Client: The target is a putative protein synthesis inhibitor from Lawsonia intracellularis.

Target sequence: MINAISAITPVRPIDPYPQNILTNECIYLCELPRDPSTNTIPETIEEQTQQVMKNIEASLAASGLGFHHVTKVSITLVNPSNYKLVKRIYDHFFLGYNPECRFHAASMLREHSQIEVEVVAVKTNDPM

Starting minibinder: SLRRRVPVRLPDGDVVIDYTSDVPEIVARSGRRVVRFRWYNLPDRRVFEVELDGVWYRAEVPN

In silico complex, binder last:
């Protein structure tokens, strides 16, 4: 198996390859349900799900993107029995779109969160 | 199944890319919330670049 080759010894910045060959770019987001105005995490799974989806929306918007640019979603839950409730709220944000969405479980998440959401978004008008 | 993974080394930790499929995935990101990411399929290698504070860092793997 061929192992990775990366920049070694000190980590050194580089210039990107010329833009005329840059056809593959995306933005990866990983959000916790932290309220940015209070720096706190809401108590309930319903509130946390709403907050994390708003955080995703805001981070997408900061890059000039929206939910229709999202091609993959990964949702991690501490309590898998929350799946149906979380999915219902999630579907409201993705009304009219259907990116690949996967659910996972973890025994704990950072900052005692009950949910973490990761998305991949691409900068084209078409989801790819 | 075998996973193909490469770290992109950054001053504050690695971003690990899984390139088993033709569309690479970020599987570890050193605590980062947002990662800008580019990849290039060149004739002899694959190149992965990640941005930190306006500065790009690269990993390359032979085909």
């Amino acid at each position: 198996m061929i192992n990775a080759i990366s920049a070694i010894t000190p980590v050194r910045p580089i210039d990107p390859y010329p833009q005329n060959i840059l056809t593959n770019e995306c933005i990866y987001l990983c959000e916790l349900p932290r309220d940015p105005s209070t720096n706190t995490i809401p108590e309930t799974i319903e509130e946390q799900t709403q907050q994390v989806m708003k955080n995703i929306e805001a981070s997408l918007a900061a890059s000039g993107l929206g939910f229709h640019h999202v091609t993959k979603v990964s949702i991690t839950l501490v309590n898998p029995s929350n799946y149906k409730l979380v999915k219902r709220i999630y579907d409201h944000f993705f009304l009219g779109y259907n990116p690949e969405c996967r659910f996972h479980a973890a025994s704990m998440l950072r900052e005692h969160s009950q949910i973490e959401v990761e998305v991949v978004a691409v900068k084209t008008n078409d989801p790819m | 199944s075998l996973r193909r993974r490469v770290p992109v080394r950054l001053p504050d930790g690695d971003v690990v890319i899984d390139y088993t499929s033709d569309v690479p995935e970020i599987v570890a990101r050193s605590g980062r919330r947002v990662v800008r990411f580019r990849w290039y399929n060149l004739p002899d290698r694959r190149v992965f670049e990640v941005e930190l504070d306006g500065v790009w860092y690269r990993a390359e793997v032979p085909n």

Consultant: Every structure and outcome here comes from computational prediction, and none from an experiment.

Client: What happens with binder edits P7F, R32F, R38L and N41Q?

Consultant: Computed binding goes down, so the start remains the current lead. These edits make the binder more hydrophobic, but neither design docks reliably enough for contacts to explain the drop.

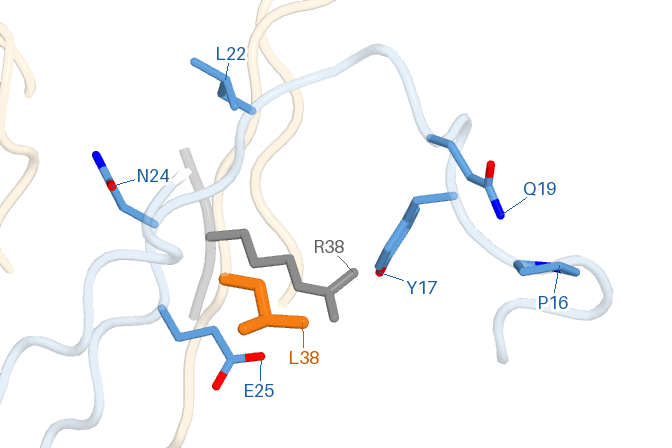
R38L near target L22, N24 and E25, with the old side chain gray, the new one orange and target residues blue. These views use one predicted model apiece and draw its polar contacts as dashes; only those that persist from model to model count as bonds in the text.

Client: And R33A, W39V and Y40E?

Consultant: This variant is a poorer predicted binder. It replaces large side chains in the fourth strand and the preceding loop, and its placement remains uncertain.

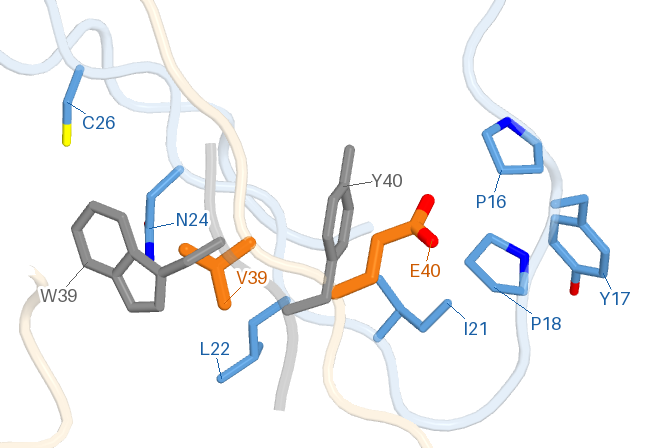
Y40E and W39V near target Y17, I21 and N24.

Client: What about V34T, V35I, V47L and Y57E?

Consultant: These strand edits underperform in silico. Again, there is no dependable binding mode to interpret.

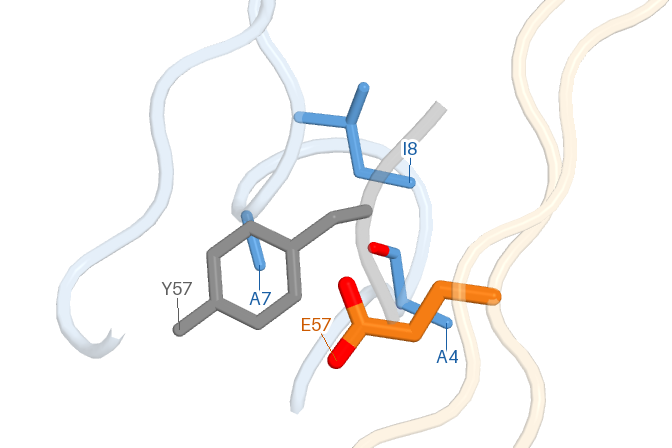
Y57E near target A4, A7 and I8, with the old binder laid onto the new pose.

Client: How do V6I, V34L and W39V fare?

Consultant: Predicted affinity is far higher, making this the current lead. A defined interface appears along the fourth strand: L34 rests against target I27 and L29, and V39 forms a backbone hydrogen bond with target N24. I6 makes no consistent contact. Valine suits strands and may let the backbones approach, though W39V was not enough alongside R33A and Y40E.

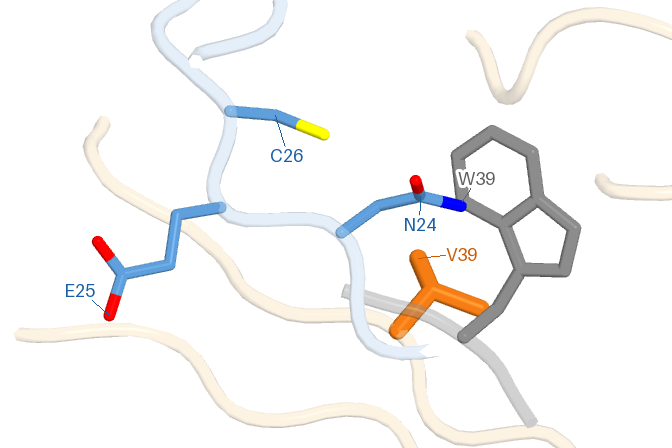
W39V beside target N24, E25 and C26.

Client: What do T20S, V23Y, R29N and L34V do?

Consultant: They give a better predicted binder, which becomes the current lead. The pose shifts. Loop residue V23 touched target T71 and K72; the larger tyrosine reaches T71, V122, N125 and D126, hydrogen bonding to the N125 backbone. N29 keeps the hydrogen bond to target Y28 while removing a positive charge near target R110. Either could help. V34 still meets target I27 and L29, and S20 has no regular partner.

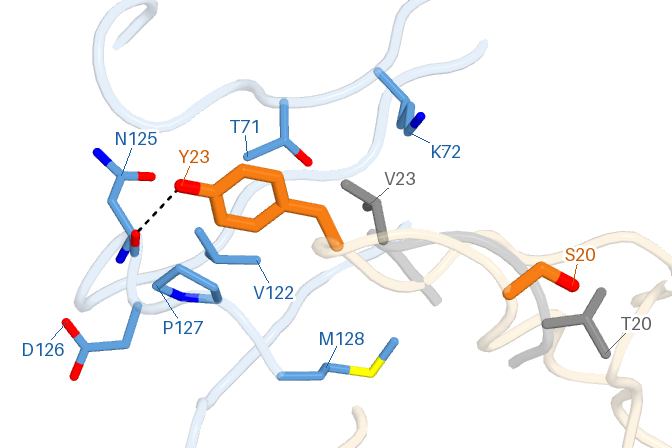
V23Y and T20S near target T71, V122, N125 and D126.

Client: And S20E, Y23V and E25A?

Consultant: Computed binding falls. Binder E25, in the third strand, loses its salt bridges with target K72 and R102, and the new E20 only grazes R102. V23 returns to target T71 and K72, giving up the N125 hydrogen bond. Although R58 gains a bond to the target R12 backbone in the shifted pose, the lost charge pairing probably matters more.

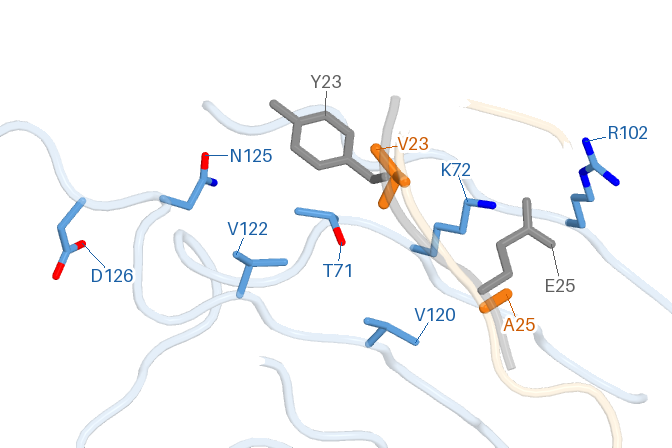
Y23V and E25A near target T71, K72, R102 and N125.

Client: What about V34A, V35A and V39W?

Consultant: The variant badly underperforms in silico and no longer docks convincingly. These valines lay along target I27 and L29, Y28, and N24, respectively. Alanine offers less packing and favors strands less, while tryptophan may crowd the backbone pairing.

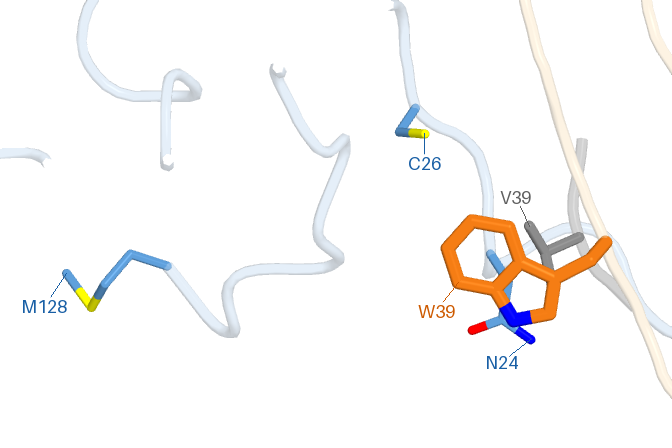
V39W near target N24, C26 and M128.

Client: How about S21P, Y23V, I26A and F37Q?

Consultant: Predicted affinity is far lower, with no reliable pose. Binder I26 lay against target Y28, and F37 against target C26 and I27, so shrinking one and making the other polar plausibly weakens the hydrophobic interface. The loop edits near target T71 and K72 may also contribute.

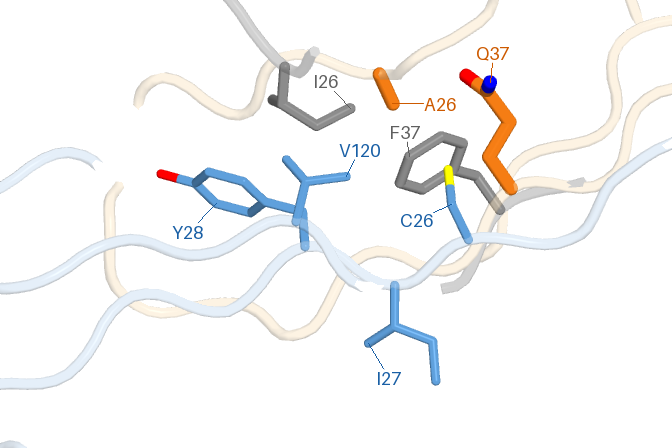
F37Q and I26A near target C26, I27 and Y28.

Client: What comes of R33T, L42T and A59S?

Consultant: Together they are predicted to be very harmful. T33 keeps the backbone bond to target C30 but cannot retain arginine's salt bridge with E31. T42 loses leucine's packing against target Y17 and I21, and the shifted pose breaks V39's bond to target N24. Both ends of the strand seem to loosen. Position 59 stays out of contact.

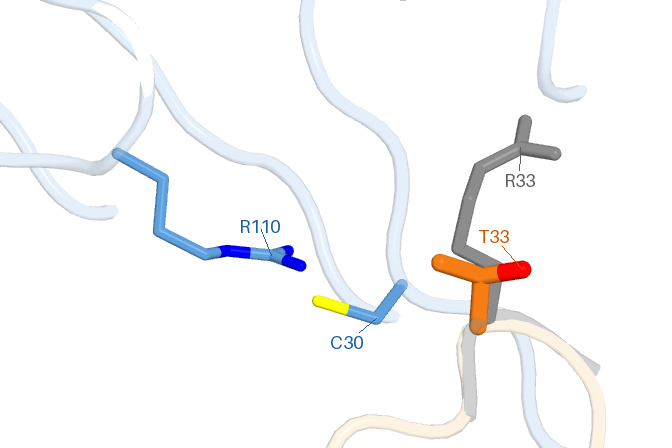
R33T near target C30 and R110, with the old binder laid onto the new pose.

Client: And V8R, R36W and N41L?

Consultant: Computed binding drops sharply. W36 adds target C26 and S63 to arginine's contact with I27, L41 only brushes target I21 and L22, and R8 has no stable partner. The contacts do not explain the loss, though extra bulk in the fourth strand might cause the accompanying pose shift.

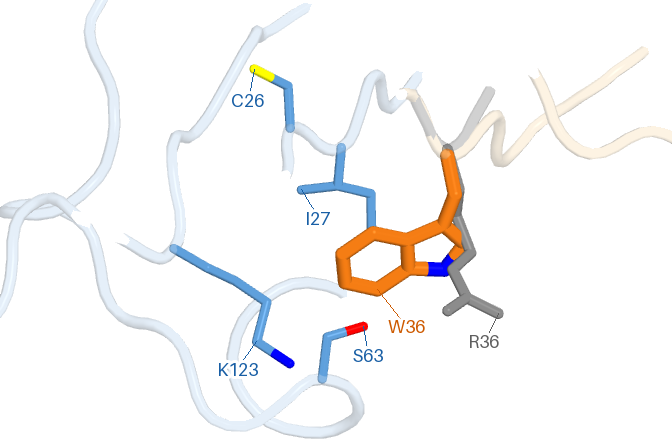
R36W near target C26, I27 and S63.

Client: What happens with I6Y, V39S and E60W?

Consultant: This is a much poorer predicted binder, without a settled pose. V39 paired with target N24 and touched M128; serine offers less nonpolar surface and weaker strand preference. I6 and E60 had little target contact, but their bulky replacements could disturb the binder's fold.

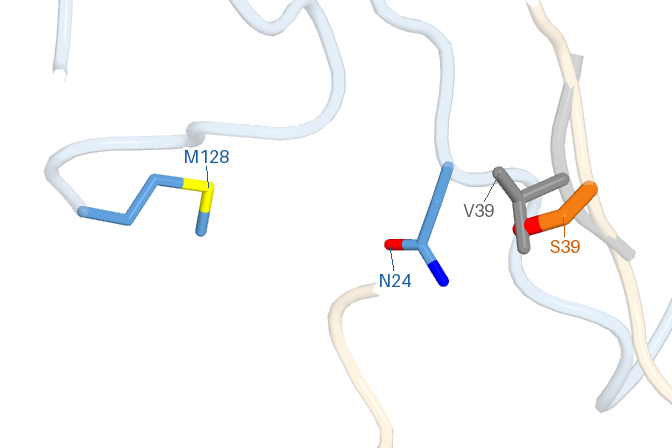
V39S near target N24 and M128.

Client: How do I26A, F37R and R45K fare?

Consultant: Predicted affinity falls steeply, and docking becomes uncertain. Alanine again trims the side chain facing target Y28, while arginine brings charge to the nonpolar patch at target C26 and I27. Lysine may also fail to reproduce R45's hydrogen bond to target Y17.

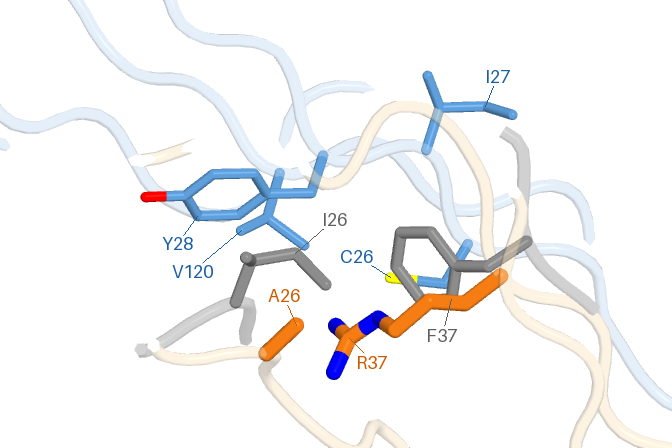
F37R and I26A near target C26, I27 and Y28.

Client: What about S21I, Y23H, V35A and R58K?

Consultant: They are predicted to be strongly harmful, leaving no trustworthy pose. Histidine has less reach than the tyrosine spanning target T71 to N125, and alanine offers target Y28 less surface. S21 only skimmed target K72, while R58 leaned on target Y17. No single cause can be isolated.

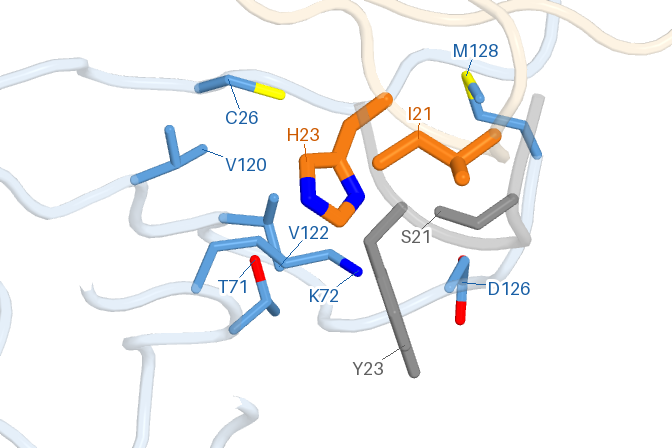
Y23H and S21I near target T71, K72 and V122, with the variant laid onto the earlier design's pose.

Client: And F37A, Y40R and N41V?

Consultant: Computed binding goes far down, despite new salt bridges from R40 to target D15 and E25. The strand pairing slips: position 37 bonds to target Y28 instead of C26, and V41 now pairs with target N24. Binder Y23, N29 and V34 lose contacts with target T71, Y28 and I27, respectively. The new charge pairs apparently cannot compensate for the changed alignment.

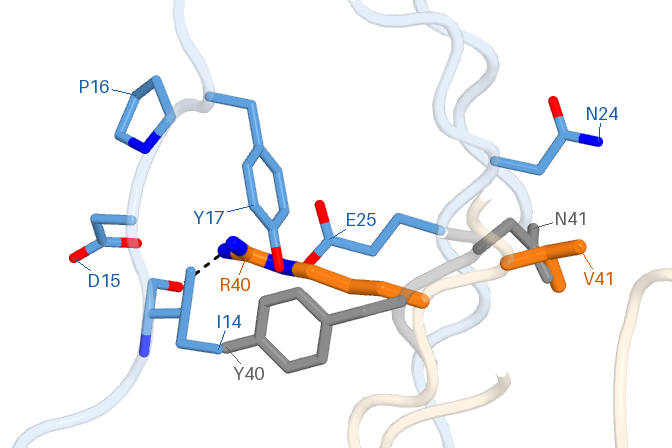
Y40R and N41V near target D15, Y17, N24 and E25, with the old binder laid onto the new pose.

Client: What do L2A, N29K and Y57F do?

Consultant: The variant underperforms by a wide margin in silico. K29 loses asparagine's hydrogen bond and packing with target Y28, and binder E25 stops packing against target K72 as the pose moves. F57 picks up target P10, while position 2 remains unengaged. Charge alone seems an incomplete explanation, since arginine at 29 did bond to Y28.

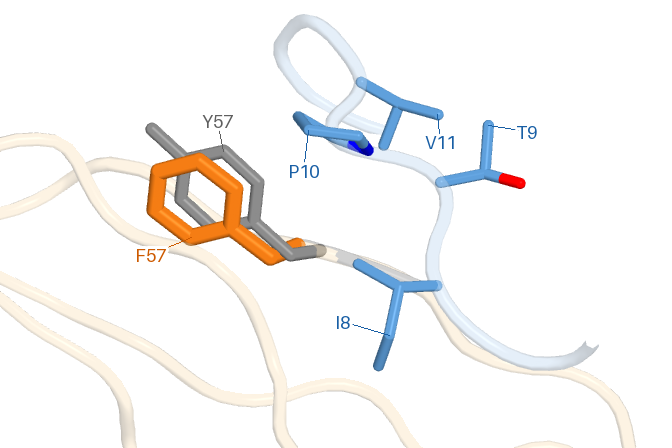
Y57F near target I8, T9, P10 and V11.

Client: How about P24L, V39P and R58H?

Consultant: Predicted affinity is much lower, and no clear pose survives. Proline lacks a backbone NH and distorts strands, so it probably disrupts pairing with target N24. The other edits replace P24, which touched target C26 and M128, and R58, which touched target Y17.

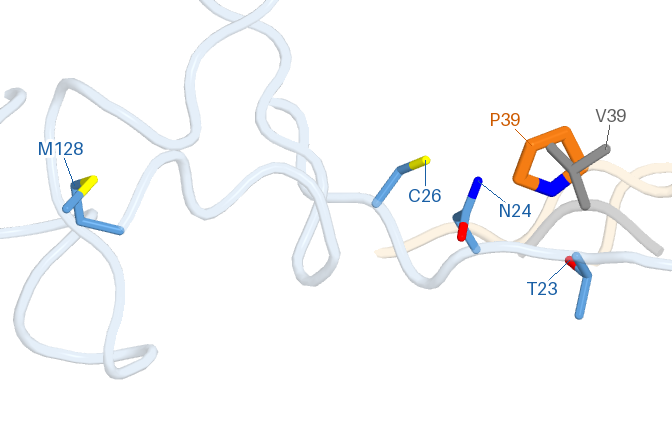
V39P near target T23, N24 and C26.

Client: And Y19F, R36N and L52H?

Consultant: This variant outperforms the current lead in silico and replaces it. F19 gives up tyrosine's contact with target M128, N36 only lightly meets target C26 and I27, and H52 makes no lasting contact. The gains lie elsewhere: Y23 now rests on target K72, and R33 packs against target E31 and hydrogen bonds to S59. A smaller residue at 36 may let the strand settle, but that is not isolated.

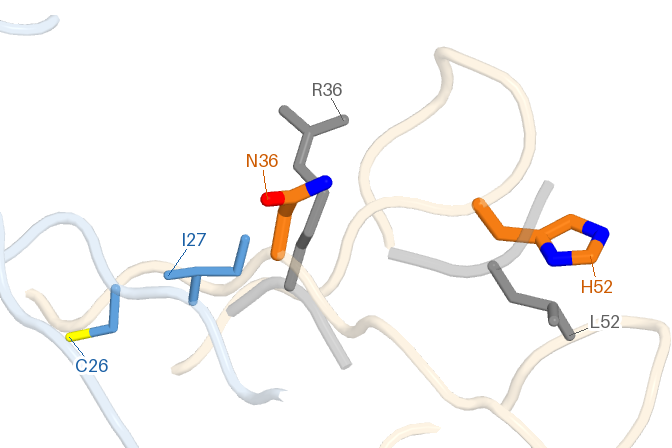
R36N and L52H, with target C26 and I27.

Client: Which design is best overall?

Consultant: That last variant, a far better predicted binder than the start, with a confidently modelled interface. It carries V6I, Y19F, T20S, V23Y, R29N, R36N, W39V and L52H.

Its sequence is: SLRRRIPVRLPDGDVVIDFSSDYPEIVANSGRRVVNFRVYNLPDRRVFEVEHDGVWYRAEVPN

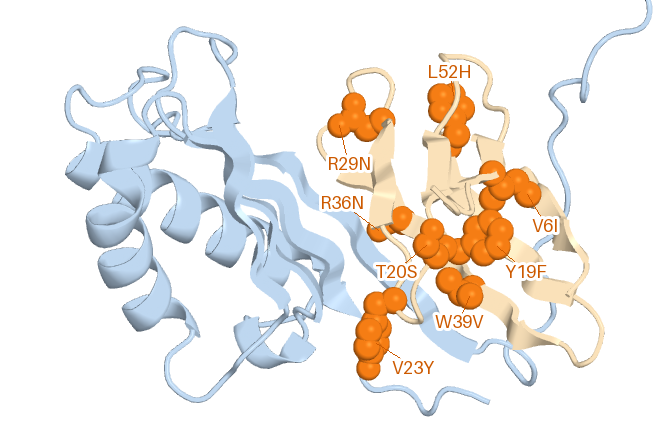
The final complex, with the target pale blue, the binder pale orange and side chains that differ from the start as orange spheres.

Client: What does this target want from a binder?

Consultant: The predictions favor an extended strand, with the backbones of binder R33, V35, F37 and V39 pairing with target C30, Y28, C26 and N24. Hydrophobic side chains suit it: valine at 34, 35 and 39, phenylalanine at 37, and neighboring I26 against target Y28.

Around that strand, they favor an acid at binder 25 for target K72 and R102, tyrosine at 23 for T71 and K72, a hydrogen-bonding asparagine at 29 for Y28, and arginine at 33 for E31. Binder Y40 and L42 cover target Y17 and I21, with R45 and R58 also engaging Y17.

Because edits came in groups, these preferences are inferences. The predictions argue against tryptophan at 36 or 39, serine or proline at 39, alanine at 26 or 35, small or polar residues at 37, and new contacts gained at the expense of the strand alignment.